User: A tryptophan sits on a loop of this Actinomycetes nitroreductase, at a site that also takes in strands and helices. What suits a minibinder here?

Target: MTPKAVKRSVQFIARQSWFPAIGKRTVPYVDKVLYKATRGRFGTMSGSGFTGLLLTTIGRKTGKERSVPLLYVGHEGKYYLTGSNWGQKQHPAWSGNLIANPRATLTIKGKKIPVTARLLVGEDREKIWPVLTTTWPAYDIYTERSGRELRVFELTPSY

Starting binder: RKIPYIPQLAQLALQMKYYYKYGYKPDFVFDNDDEDFDEDSPLYIKKLSKNKLKVKFEGEEFIADAKSPESLEKVFLKSLKVALQ

Predicted structure:
Amino acid sequence: MTPKAVKRSVQFIARQSWFPAIGKRTVPYVDKVLYKATRGRFGTMSGSGFTGLLLTTIGRKTGKERSVPLLYVGHEGKYYLTGSNWGQKQHPAWSGNLIANPRATLTIKGKKIPVTARLLVGEDREKIWPVLTTTWPAYDIYTERSGRELRVFELTPSY
Amino acid sequence: RKIPYIPQLAQLALQMKYYYKYGYKPDFVFDNDDEDFDEDSPLYIKKLSKNKLKVKFEGEEFIADAKSPESLEKVFLKSLKVALQ
């Protein structure tokens, strides 16, 4: 796709009315394009153009509940979160919270799912990494920018 | 290097959607509100006040009114222009 064609496609997407209705039930054209670009991995566990989750952890310093919106990868009934922190050198605070207290809650489309987090290391991390980067190629960019190994958590639903 | 920005723009849109929907709540925090935040990073979104967001996208800084869909759209479009450069 030529740079001019990319620019026109992006300008068309940006003019769609979905953006002013952030957080509304609209299925925006931009989300549809991003869904295709991620080969269907974007928001697969949520099912409806709402492509993230809200992670609630216990703050390791404050003891208070803290909530953060995150992109995720669903795979074989479990949820995977990657501590990219936008490529910053520091690990995201939620990742430290999960290490300190692995019990957490996912909120997906208003439904709360209690989960237990496991930090993946070594072979377990190596096995899932291709699944994560197939869905979100940006994780390789964040690895380079941060200069660190990104923390990967496997979250298993609890009943 | 591949065109890297589609996933980053999706993440920005997600953060803006959540801020618009939940950012007024006192228990809502961005993860980057902690003391170890690196303001030299080329990419982040940060709450400045109840209704103000600072967006840094590939080194360019923008201020958005979190209560104004038009302001959020304008900042998203500015970030998009940076991605096309």

Expert: Every structure and outcome here is a model's prediction, not an experimental finding. The 85-residue starting binder has no reliable placement on the target. It serves as the current lead until a mutant outranks it, and each change is made to the lead of the moment.

User: Rate Asp31→Ile: helps, hurts or neutral?

Expert: It is predicted to hurt. This binder loop position trades a charge for a hydrophobic branch, but neither version docks convincingly, so contacts cannot say why.

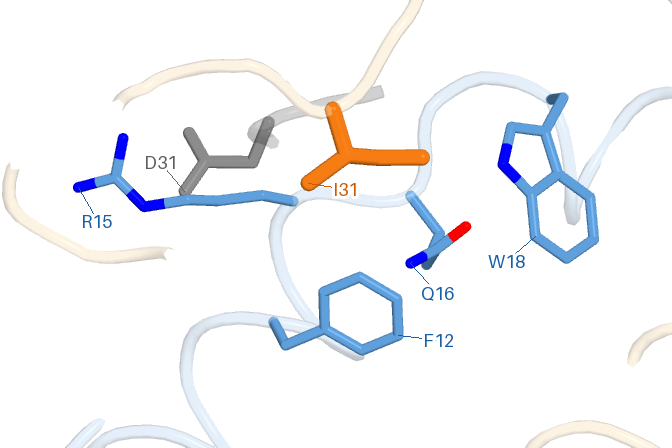
Asp31→Ile near target Phe12, Arg15 and Trp18, with the old side chain gray, the new one orange and target residues blue. In every panel, a dashed line is a polar contact in that particular model; the text goes by what most predictions agree on, which may be fewer bonds.

User: Does Met16→Leu damage binding?

Expert: No, predicted binding improves, and this mutant becomes the current lead. The binder now has a defined pose, though Leu16 makes no lasting target contact. Leucine may help indirectly by steadying the first helix, where it sits.

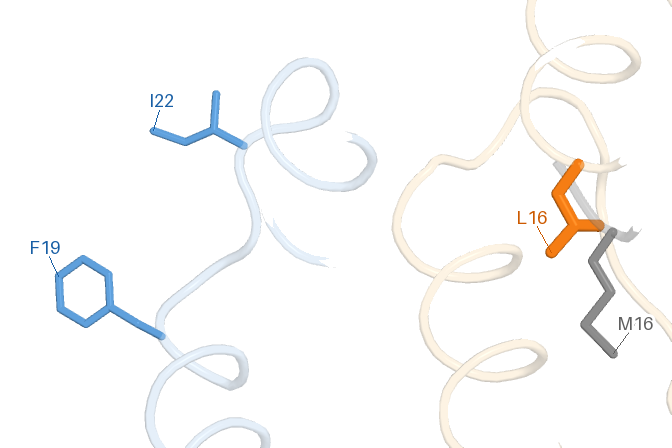
Met16→Leu near target Phe19 and Ile22.

User: Claim: Arg1→Met/Tyr18→Leu/Pro69→Asp beats the current lead. Agree?

Expert: Disagree; it is predicted to bind far worse. The binder's first-helix Tyr18 lay against target Leu54 and Pro69, its Arg1 grazed target Met1, and its own Pro69 had no steady partner. Placement is now uncertain. Losing the aromatic ring is a plausible cause, but it isn't tested alone.

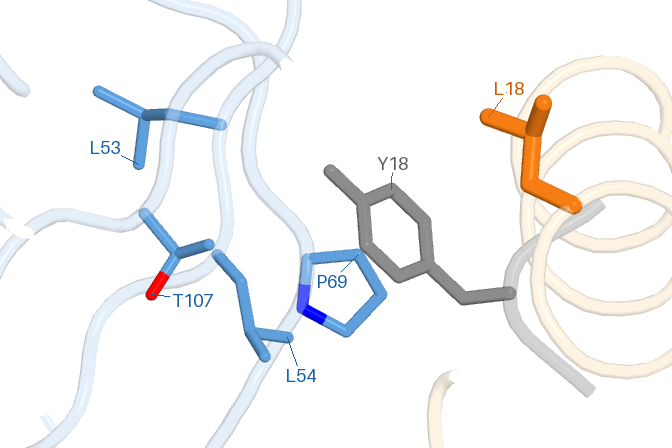
Tyr18→Leu near target Leu53, Leu54 and Pro69.

User: Tell me what Phe28→Leu/Glu70→Arg/Glu73→Lys does to affinity.

Expert: It lowers predicted affinity sharply, leaving no dependable pose. Binder Phe28, in a loop, rested on target Leu54, while neither second-helix glutamate held a contact. The lost ring, the charge reversals or both could be responsible.

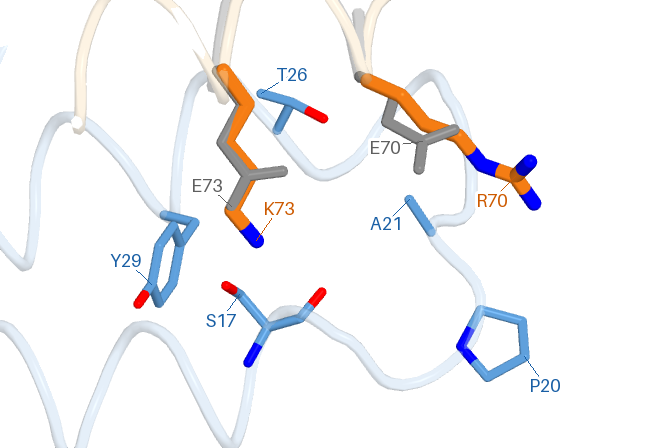
Glu70→Arg/Glu73→Lys near target Pro20, Thr26 and Tyr29.

User: How does Ile6→Tyr/Lys17→Val/Phe76→Ile rate?

Expert: It hurts modelled binding. Of these helical binder residues, only Ile6 reached the target, brushing its Thr38. The mutant cannot be placed reliably, and the cause is unresolved.

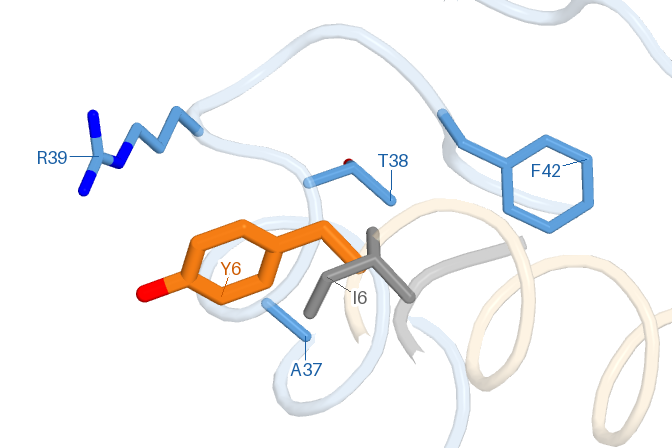
Ile6→Tyr near target Thr38, Arg39 and Phe42.

User: Assess whether Ile3→Glu damages binding.

Expert: It does; predicted binding suffers badly. Ile3, early in the binder's first helix, nestled against target Ala138 and Ile141. A carboxylate probably suits that nonpolar patch poorly, and no clear pose survives.

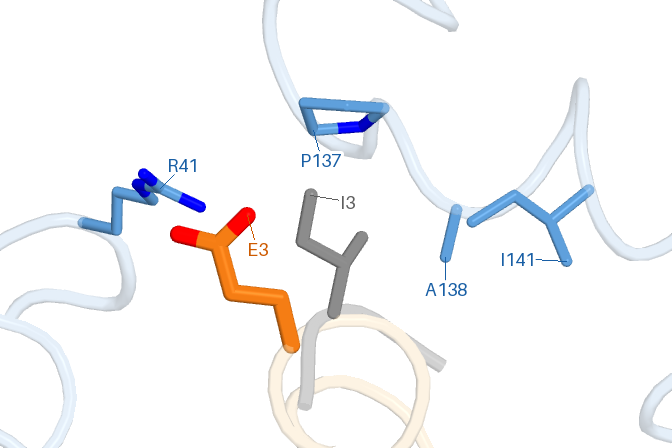
Ile3→Glu near target Pro137, Ala138 and Ile141.

User: Gln8→Trp makes a better binder: agree or disagree?

Expert: Disagree; computed binding is much worse. Gln8, on the binder's first helix, leaned on the target's loop tryptophan, Trp86. The mutant has no settled placement, perhaps because a second bulky ring cannot fit there.

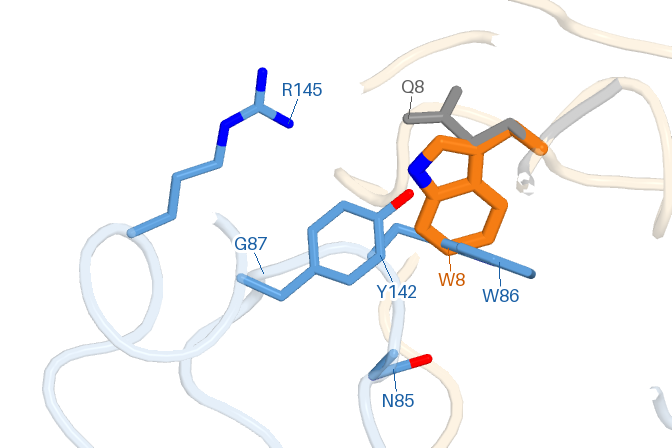
Gln8→Trp near target Trp86 and Tyr142.

User: What does Pro4→Glu/Asp27→Asn/Phe76→Val do to affinity?

Expert: It raises predicted affinity greatly, and all three changes enter the current lead. Binder Glu4 keeps proline's contact with target Ile141 and backbone hydrogen bond to Tyr142, and turns simple packing against Arg145 into a salt bridge. The other two positions had no steady partners before. Now the binder's loop residue Asn27 meets target Glu65 and hydrogen-bonds to strand residue Ser67, including backbone to backbone, while binder Val76 touches target Val30.

The pose shifts too: binder Gln11 bonds to the backbone of target Leu71, and binder Tyr18 and Tyr22 reach target Leu53 and Leu54, although binder Phe30 and Asp31 lose packing. No single change can take the credit.

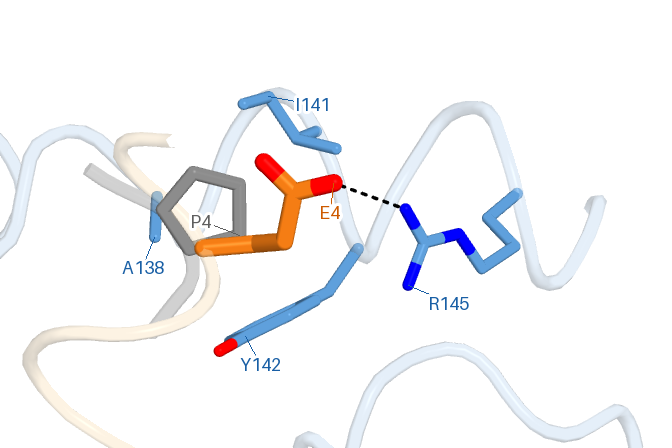
Pro4→Glu near target Ile141, Tyr142 and Arg145.

User: Is Glu4→Met/Glu35→Asp/Glu73→Thr helpful, harmful or neutral?

Expert: Very harmful, by prediction. Binder Met4 retains only target Ile141, losing Tyr142 and the Arg145 salt bridge. The binder's shorter Asp35 lets go of target Lys61, and its Thr73 touches target Phe19 and Thr26 without the former hydrogen bond to Thr26. The binder moves, and any of these losses could matter.

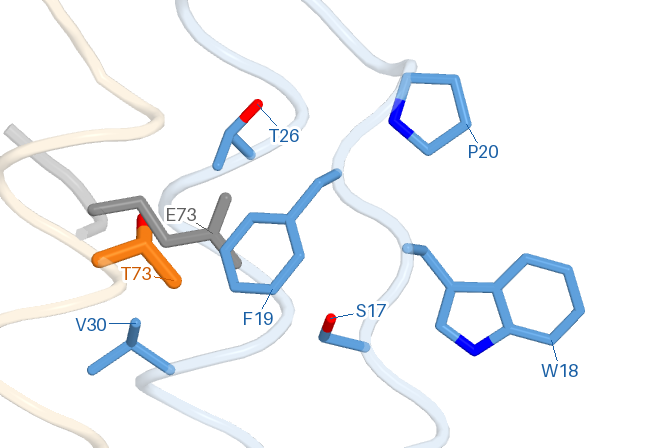
Glu73→Thr near target Phe19 and Thr26.

User: Is Phe30→Ile damaging?

Expert: Yes, expected binding suffers greatly. The binder's loop residue Phe30 only skimmed target Val68, and isoleucine holds no contact. Binder Ile3, Gln11 and Val29 also lose interactions, suggesting that the ring supports the binder's own shape.

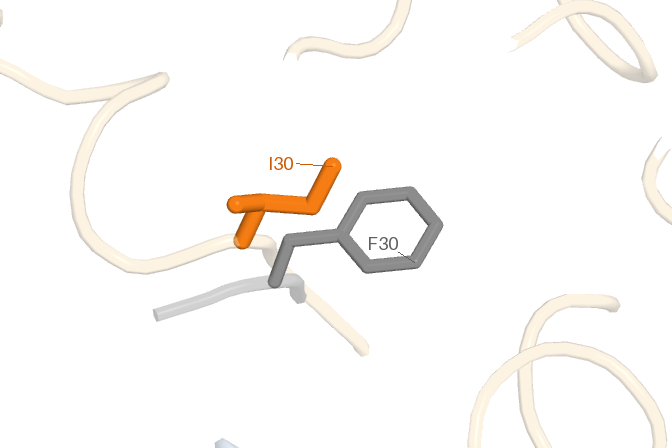
Phe30→Ile, with no target residue close enough to draw.

User: Claim: Glu70→Trp improves on the current lead.

Expert: Disagree; it is predicted to bind far worse. Binder Glu70 had no steady partner, and tryptophan finds target Pro20. But the pose changes and binder Ile3 leaves target Pro137, Ala138 and Ile141, apparently a poor trade.

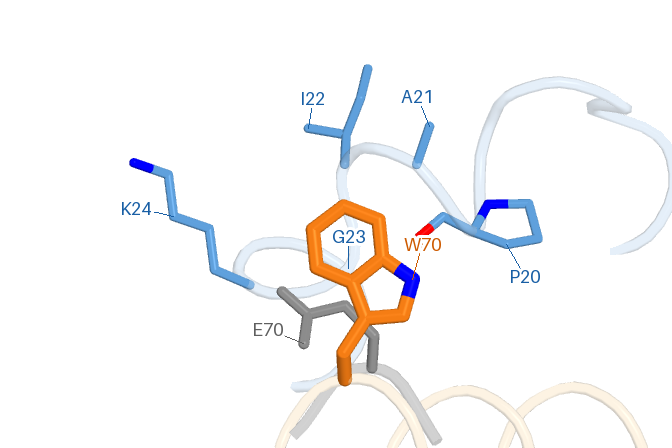
Glu70→Trp near target Pro20 and Ile22.

User: How does Asn27→Arg affect affinity?

Expert: It lowers computed affinity steeply. Arginine loses asparagine's hold on target Glu65 and Ser67, and binder Gln11, Tyr18 and Tyr22 shed contacts as the pose moves. A short, neutral amide seems to suit this strand better than a long, charged side chain.

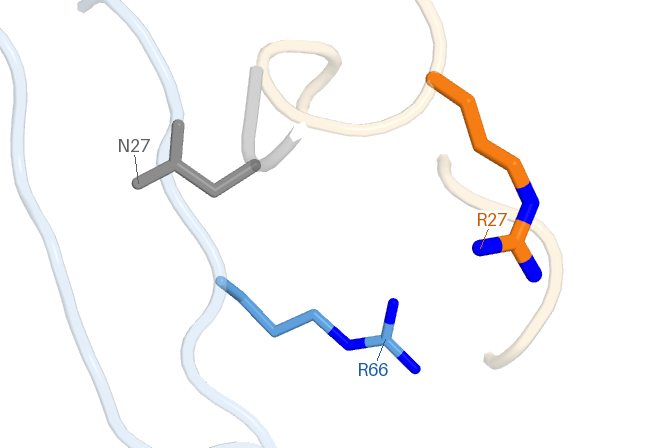
Asn27→Arg near target Arg66.

User: Rate Arg1→Met on its own.

Expert: It helps predicted binding and joins the current lead. At the binder's tip, arginine had no stable contact, and methionine just grazes target Leu34. The gain may come from the adjusted pose: binder Gln11 settles against target Leu71, binder Asp31 hydrogen-bonds to target Trp86, and binder Phe37 meets target Gln88, though binder Val76 leaves target Val30. This change appeared earlier in a losing trio, so a group's result need not hold for each member.

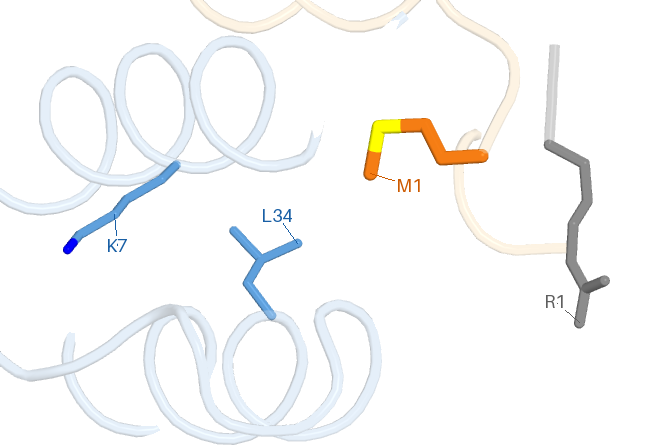
Arg1→Met near target Lys7 and Leu34.

User: Does Ala13→Leu harm binding?

Expert: It does, severely, in the model. Alanine on the binder's first helix had no regular partner, whereas leucine reaches target Val30. The binder shifts, gaining some contacts but losing packing on target Leu71 and Gln88. The added bulk may push the helix out of position.

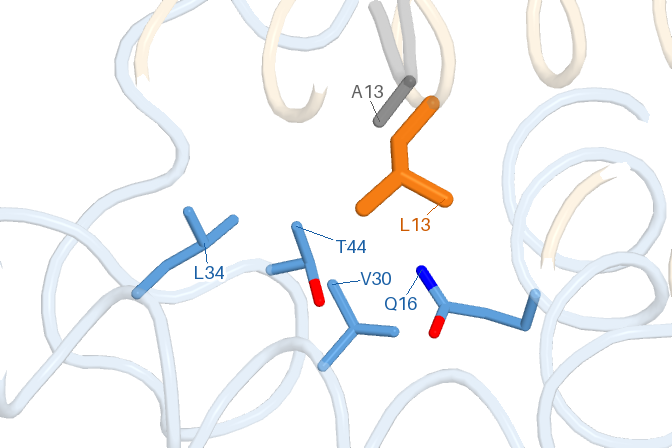
Ala13→Leu near target Val30 and Leu34.

User: Glu73→Tyr binds better than the current lead. Agree?

Expert: Disagree; predicted binding is far weaker. Binder Glu73 lay against target Ile22 and hydrogen-bonded to Thr26. With tyrosine there is no trustworthy pose, possibly because the large ring cannot reproduce that polar fit.

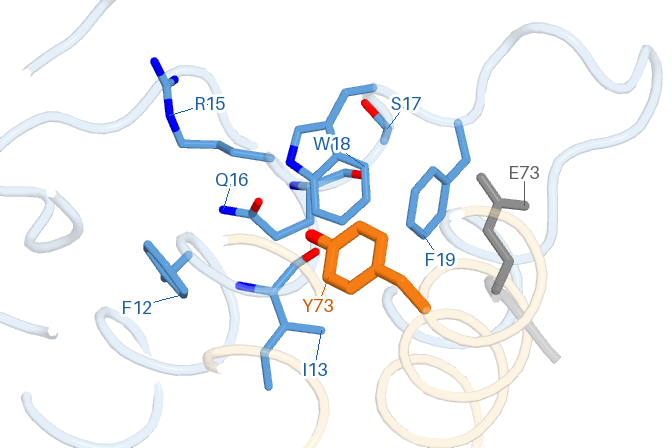
Glu73→Tyr near target Gln16, Trp18 and Phe19.

User: Tell me what Phe37→Tyr does to affinity.

Expert: It leaves predicted affinity about unchanged, so the current lead keeps Phe37. This binder loop ring still rests on target Gln88 and adds a hydrogen bond to it, but binder Asp31 loses its bond to target Trp86. The two effects may cancel.

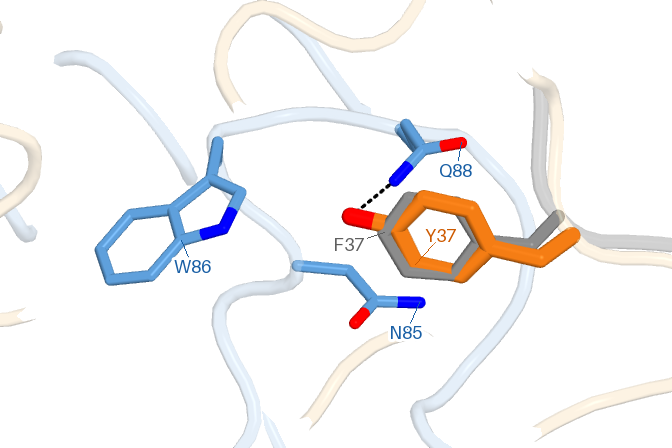
Phe37→Tyr near target Trp86 and Gln88.

User: Does Glu4→Leu help, hurt or neither?

Expert: It hurts modelled binding greatly. Leucine preserves contact with target Ile141 and the backbone bond to Tyr142, but loses packing on Tyr142 and Arg145 along with the salt bridge, and the pose shifts. Proline and methionine also lacked that bridge, which points to the value of a negative charge here.

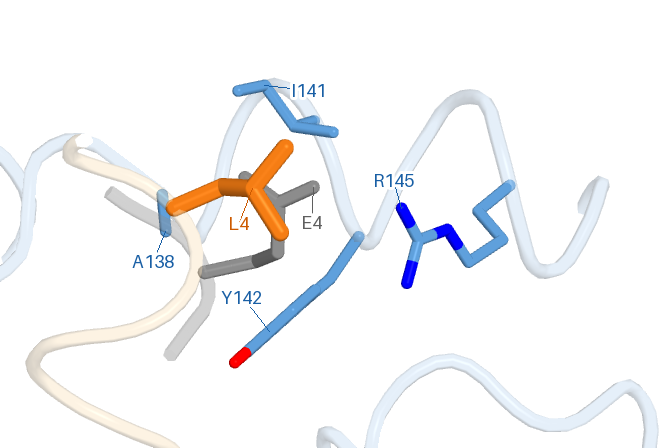
Glu4→Leu near target Ile141, Tyr142 and Arg145.

User: Assess whether Gln15→Glu damages binding.

Expert: It does; predicted binding falls a long way. Either side chain on the binder's first helix touches target Pro69, but the pose moves, parting binder Gln11 from target Leu71 and breaking binder Asp31's bond to target Trp86. A charge beside the nonpolar proline may be the cost.

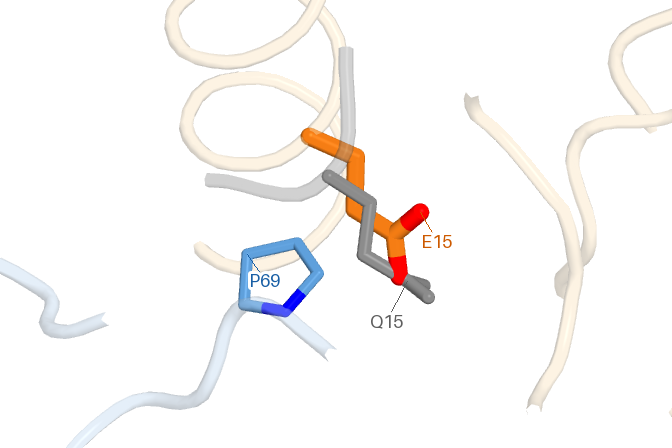
Gln15→Glu near target Pro69.

User: Which design ranks best overall?

Expert: The one carrying Arg1→Met/Pro4→Glu/Met16→Leu/Asp27→Asn/Phe76→Val. It has a confidently modelled interface and is predicted to bind far better than the start.

Final binder: MKIEYIPQLAQLALQLKYYYKYGYKPNFVFDNDDEDFDEDSPLYIKKLSKNKLKVKFEGEEFIADAKSPESLEKVVLKSLKVALQ

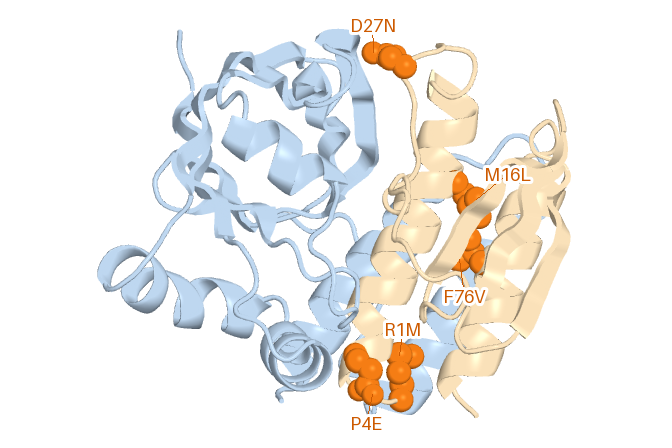
The whole complex, target pale blue and binder pale orange, with side chains that differ from the start as orange spheres.

User: What does this target want from a binder?

Expert: Along the binder's first helix, the predictions favor hydrophobic Ile3 against target Ala138 and Ile141, and acidic Glu4 beside target Arg145. Neutral glutamines at binder positions 8, 11 and 15 meet target Trp86, Leu71 and Pro69, while binder Leu14 and Tyr18 cover the target's strands.

In the binder's loop, they favor the small amide of Asn27 at target Ser67, with aromatic Phe30 retained nearby. On its second helix, Glu73 supplies a hydrogen bond to target Thr26. Binder Met1 and Leu16 are favored despite little direct contact.

They disfavor acidic side chains at binder positions 3 and 15, hydrophobic replacements at 4, arginine at 27, and extra bulk at 8, 13, 70 or 73, even where that bulk adds a contact.